Designing a minibinder against a HupH C-terminal domain-containing protein

The target is a HupH hydrogenase expression protein C-terminal domain-containing protein from Gammaproteobacteria, possibly one domain of it: MPHLSDIPVCVDLNDNKESNLAIAKTVLNEIRALIAQLINSGKTGAIDLRQRPRMRAETYQYLKDALSSGEVTAVVDAAVKVEVRETRYPGVWWLTHLNEQGAIVTEIIEITEIPEILKPHIADMRAGLKRFDQILADFTSHEESPTTLN

The starting design is an 87-residue minibinder: SEEEEAREVAQRIGELLLKLVKGEITPEEQKELNENILKLKEFLIKRYEQLPEGATLFEPFGKHGDYELYVIMDHSTLHIIFEPIPQ

The site has three parts. Target L4, S5 and I7 lie beside the binder's second helix. The target stretch from P8 to D12 pairs, backbone to backbone, with the binder's third strand. A target helix running from E18 to E30, together with a loop carrying P53, R54 and R56, faces side chains from the binder's strands.

All structures and effects on binding described here are computed, with none measured. Mutations are always in the binder, and each design is made from, and compared with, the best design so far.

What does I45P do in the second helix, where I45 rests against target L4 and S5? The design ranks lower than the start, and the model cannot place it on the target with confidence. Proline lacks the backbone NH that a helix uses for hydrogen bonding, so it probably distorts this part of the binder.

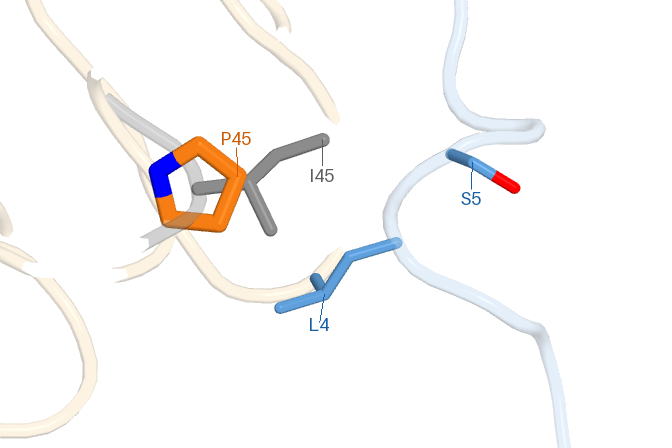
I45P overlaid on the earlier pose near target L4 and S5, with the old side chain gray, the new one orange and target residues blue. Only one of the repeated predictions is pictured each time, with dashes for its possible hydrogen bonds; some don't hold up in repeat predictions, and the text doesn't count them.

How does V21I/F58V/E83Y fare? V21 in the first helix touches target L13, F58 in the first strand meets target P53 and R54, and E83 in the third strand hydrogen-bonds to target S19 and forms a salt bridge with R56. The ranking is essentially unchanged, so the start is kept. Y83 retains the S19 bond and lies along target D12 to D15, while I21 and V58 only graze the target. Gains and losses may cancel.

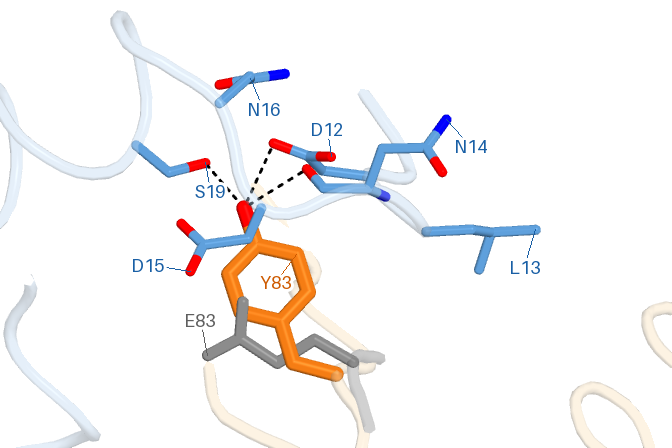
E83Y beside target D12 to N16 and S19, with the old binder overlaid on the new pose.

K41, in the second helix, hydrogen-bonds to the backbone of target S5 and I7 and touches S5 and V9. What comes of K41R? It ranks about level with the start and is not kept. Arginine makes both backbone bonds and leans on target I7 and V9, suggesting that either long, positive side chain can do this job.

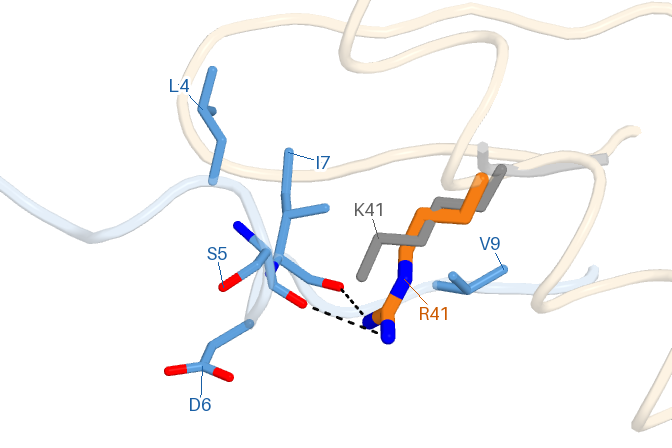
K41R with target L4 to I7 and V9.

What happens with I45L/I80A/F82M? I45 touches target L4 and S5, while I80 and F82 join in the strand pairing and set their side chains against target V9 and L13, respectively. This design ranks worse, and no reliable bound arrangement emerges. Alanine may leave a gap beside target V9, though the three mutations cannot be separated.

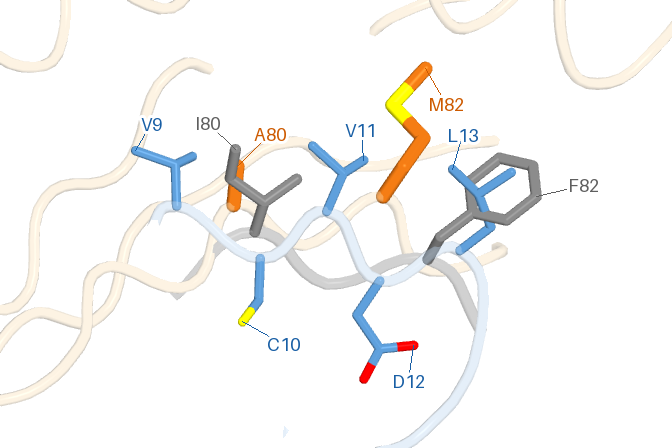
I80A and F82M along target V9 to L13.

How does K41N/E49N compare, given that K41 bonds to the backbone of target S5 and I7, and E49 on the same helix touches target L4? By the model, it is less likely to bind, and its placement is uncertain. Asparagine may be too short to reach the backbone that lysine and arginine both reach, although E49N could also contribute.

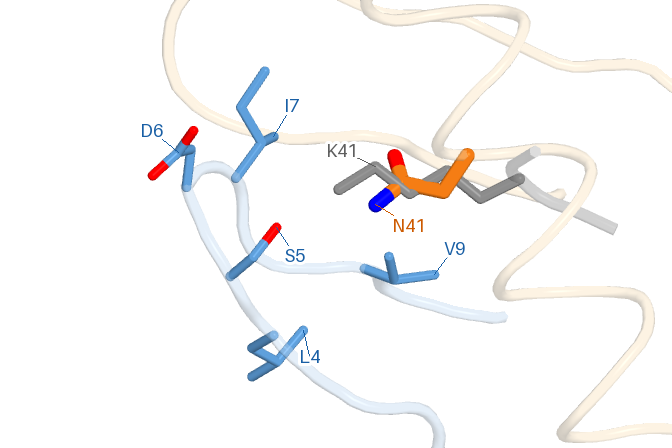
K41N near target S5, I7 and V9.

T56, in a binder loop, touches target T26 and hydrogen-bonds to E30, and Y70 in the second strand lies against target R54. What does T56I/Y70I do? It ranks higher and becomes the best design so far. I56 now rests on target K25 and N29, and I70 on target P53 and R54. Binder F58 and I72 gain contact with the target helix, while E68 loses its salt bridge to target R54. Branched nonpolar side chains seem to fit this surface more closely, but neither mutation can take the credit alone.

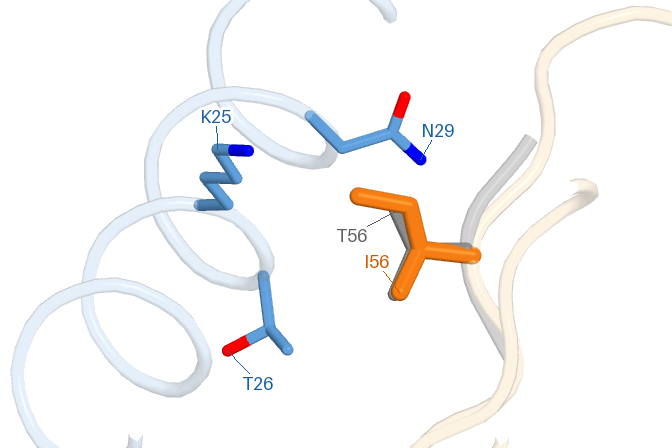
T56I near target K25, T26 and N29, with the old binder overlaid on the new pose.

What is the effect of I37F/I72L? I37 in the second helix touches target V9, and I72 in the second strand sits against target A22, I23 and T26. The pair is expected to reduce affinity. F37 adds contact with target V11, but L72 keeps only I23. Isoleucine's shape may suit the target helix better than leucine's, or the phenylalanine may be too bulky.

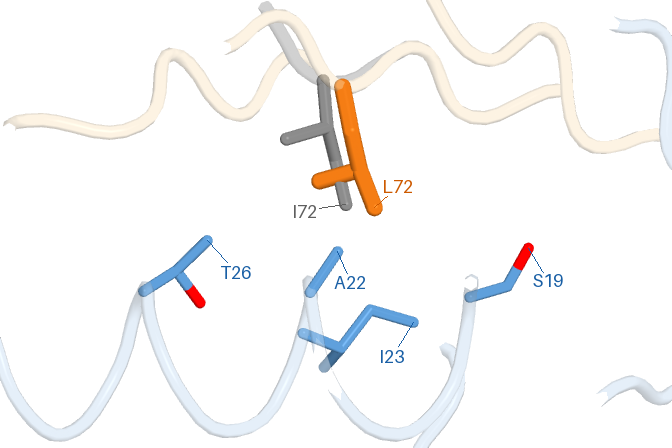
I72L facing target S19, A22, I23 and T26.

H79, in the third strand, hydrogen-bonds to target D12 and touches A22. What follows from H79R? The design ranks far higher, and R79 is carried forward with I56 and I70. Arginine lies against target D12 and E18 and forms salt bridges with both. Histidine is shorter and mostly uncharged at neutral pH, so added reach and positive charge probably explain the gain at this acidic patch.

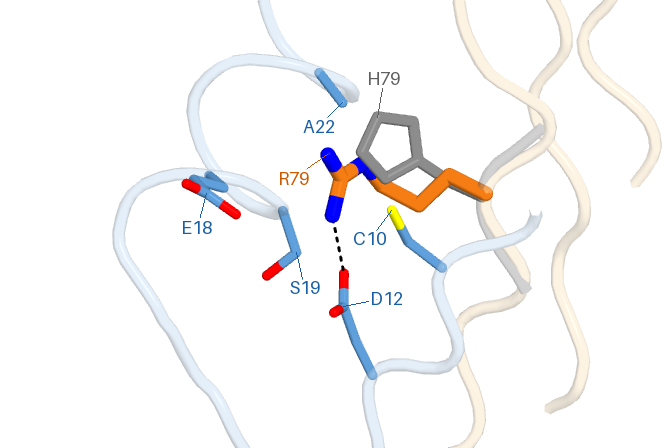
H79R with target C10, D12, E18, S19 and A22.

Where does A55P/F58L/E68F land? F58 now contacts target T26, R52 and P53, whereas loop residue A55 only brushes target N29, and E68 in the second strand skims target P53 and R54. The design ranks far worse, with no dependable model of the complex. Losing the ring between the target's helix and loop is one plausible cause, and a proline straining the binder loop is another.

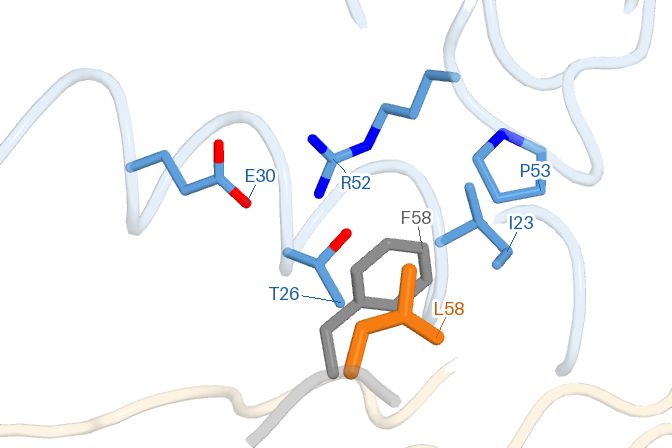
F58L overlaid on the earlier pose among target I23, T26, E30, R52 and P53.

What about A6V/A55G/P86V? A6 in the first helix has no lasting contact with the target, A55 brushes target N29, and P86 in the binder's tail touches target R56. This combination ranks better, and all three mutations join the best design so far. The new residues keep much the same contacts, while binder I70 gains one with target I23. The contacts do little to explain the improvement.

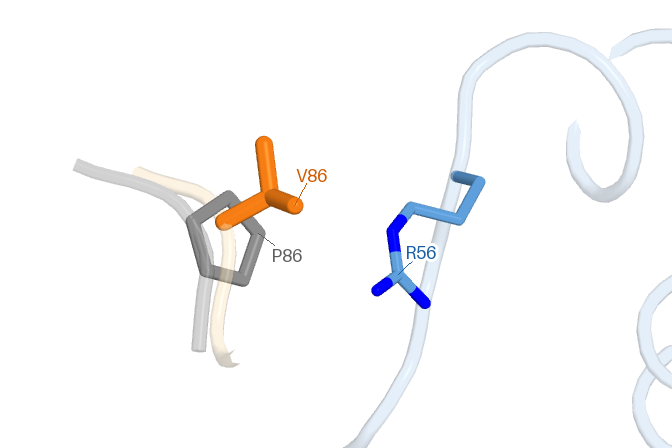
P86V beside target R56.

I70 now touches target I23, P53 and R54, while F82 pairs with the backbone of target D12 and leans on L13. How does I70M/F82M do? It is expected to reduce affinity sharply. M82 preserves its position's contacts, but M70 has no steady hold on the target, and binder F58 loses target R52 and P53. This points toward position 70, without proving it.

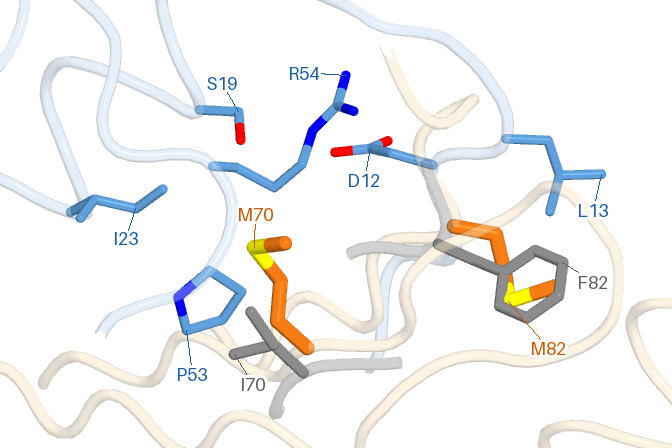
F82M and I70M with target D12, L13, I23, P53 and R54.

What does I56S change, where I56 lies against target K25 and N29? The design ranks far lower. Serine hydrogen-bonds to target N29, but the contact with K25 goes, and binder I70 and P84 lose interactions too. A small polar group apparently cannot replace the nonpolar bulk of isoleucine, which fits the earlier gain when threonine was replaced.

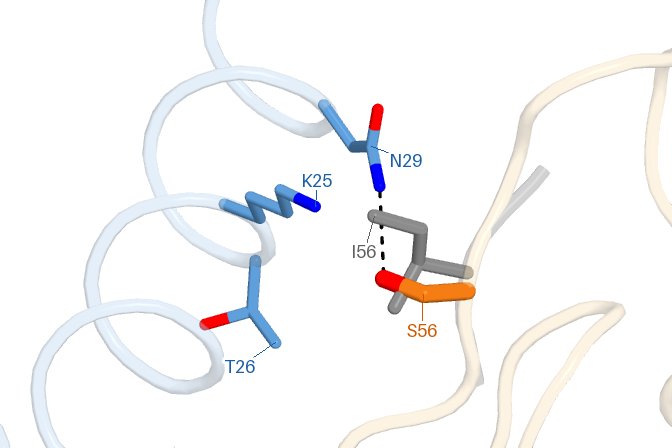
I56S near target K25, T26 and N29.

How does I56T/M73L/R79E turn out? I56 touches target K25 and N29, M73 in the second strand touches target L4 and I7, and R79 forms a salt bridge with target D12. The model finds this design much less likely to bind and gives it no trustworthy position. Glutamate would be expected to repel target D12 and E18, though the other two mutations may share the blame.

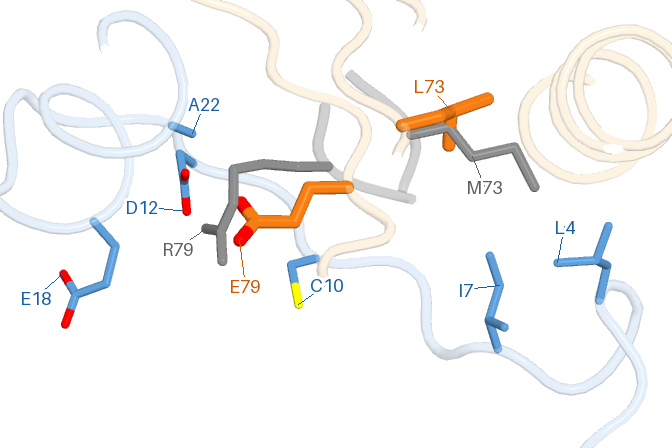
R79E and M73L overlaid on the earlier pose near target L4, I7, D12 and E18.

P60, in the first strand, makes only glancing contact with target P53. What does P60L bring? It ranks much worse. Leucine does settle against P53, but binder F58 loses target R52 and binder I70 loses target I23. The larger side chain may displace its neighbors, or the backbone may need proline's shape.

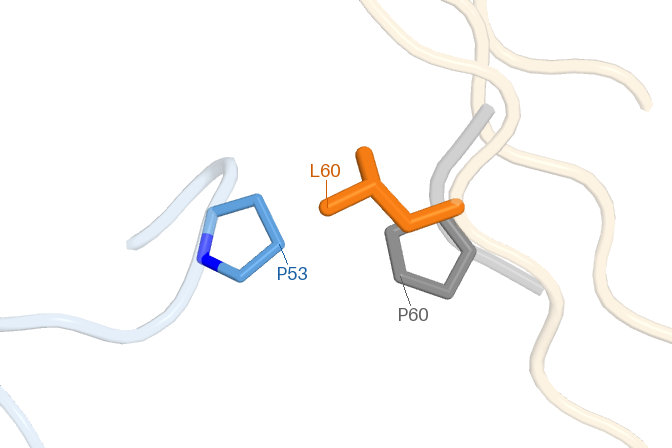
P60L beside target P53.

What results from F58L/I80T? F58 spans target T26, R52 and P53, and I80 covers target V9 and V11 within the strand pairing. The design ranks far lower, and its binding mode is unresolved. Threonine brings a hydroxyl to a nonpolar patch and leucine removes an aromatic ring, so either could be responsible.

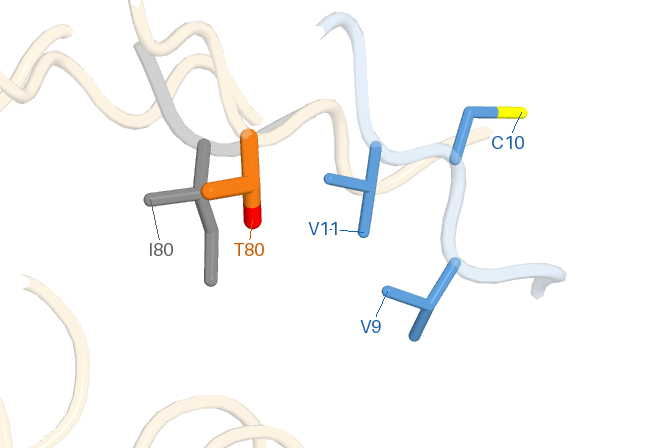
I80T alongside target V9, C10 and V11.

I72 sits against target A22, I23 and T26, and F82 against target L13. How does I72S/F82Y rank? Far worse, and the model does not settle on a convincing complex. Serine probably strips nonpolar contact from the target helix, while the effect of tyrosine's extra hydroxyl cannot be judged separately.

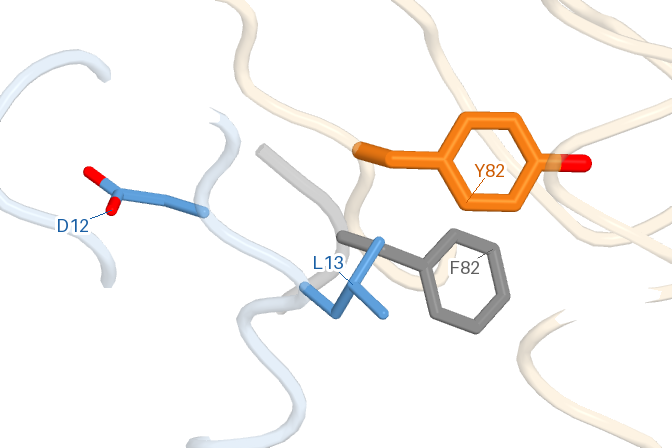
F82Y beside target D12 and L13.

What does K41L do to a design in which K41 hydrogen-bonds to the backbone of target S5 and I7? It is expected to reduce affinity greatly, and no reliable placement is found. Leucine's side chain cannot donate hydrogen bonds. Together with the arginine and asparagine results, this suggests that position 41 needs a long donor.

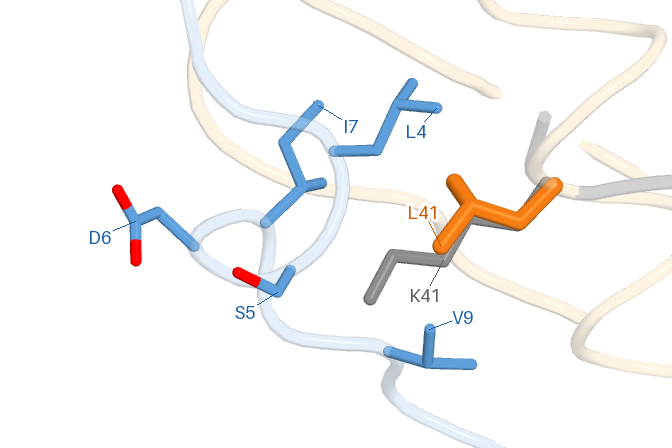
K41L with target L4 to I7 and V9.

How does F58A/I70V/S76T compare? F58 touches target T26, R52 and P53, I70 touches target I23, P53 and R54, and loop residue S76 grazes target I7 and P8. By the model, binding is far less likely, and the bound position is uncertain. Shrinking two side chains around target P53 probably leaves a hollow, though no single mutation is isolated.

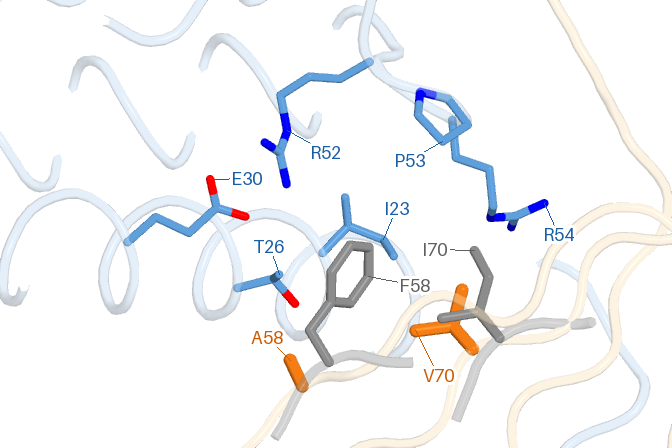
F58A and I70V among target I23, T26, E30 and R52 to R54.

P84, in the third strand, makes a backbone hydrogen bond to target R56. What happens with P84L? The design ranks much lower and cannot be placed with confidence. Proline restricts the backbone, so it may hold this stretch in the shape that meets R56.

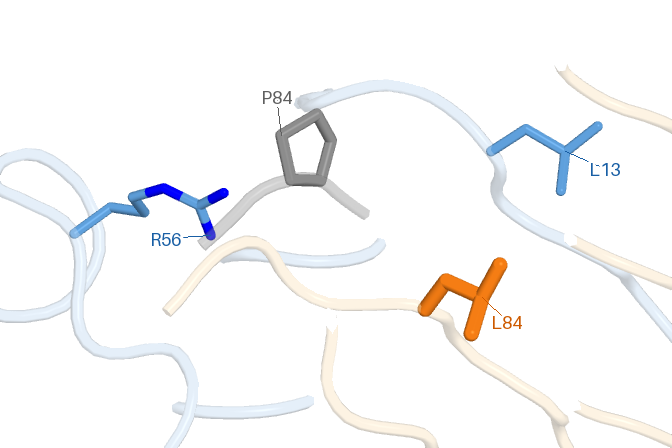
P84L overlaid on the earlier pose near target L13 and R56.

The best design overall carries A6V/A55G/T56I/Y70I/H79R/P86V, ranks far higher than the start and has a confidently predicted interface.

Its sequence is: SEEEEVREVAQRIGELLLKLVKGEITPEEQKELNENILKLKEFLIKRYEQLPEGGILFEPFGKHGDYELIVIMDHSTLRIIFEPIVQ

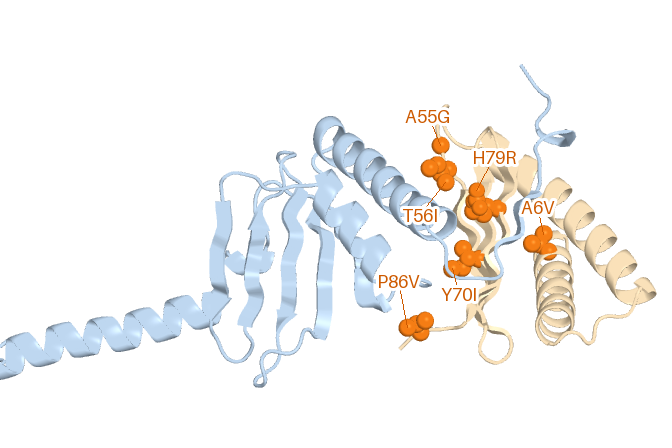
The final complex, with the target pale blue, the binder pale orange and side chains that differ from the start as orange spheres.

The predictions favor a binder whose L78, I80 and F82 pair with the target backbone from P8 to D12 and cover target V9, V11 and L13 with nonpolar side chains. On that strand, arginine at position 79 gives the clearest single gain. Its salt bridge to target D12 persists in the final design, though the one to E18 does not. At binder position 41, they favor lysine or arginine to reach the backbone of target S5 and I7.

Against the target's helix and the loop around P53, the favored binder set is nonpolar: I56, F58, I70 and I72. Only position 56 is tested alone, so the case for the others rests on combined mutations. The predictions also favor keeping binder P60 and P84. They argue against proline at 45, leucine at 41 and serine at 56 and, less directly, against a negative charge at 79 or small or polar replacements in the nonpolar patches.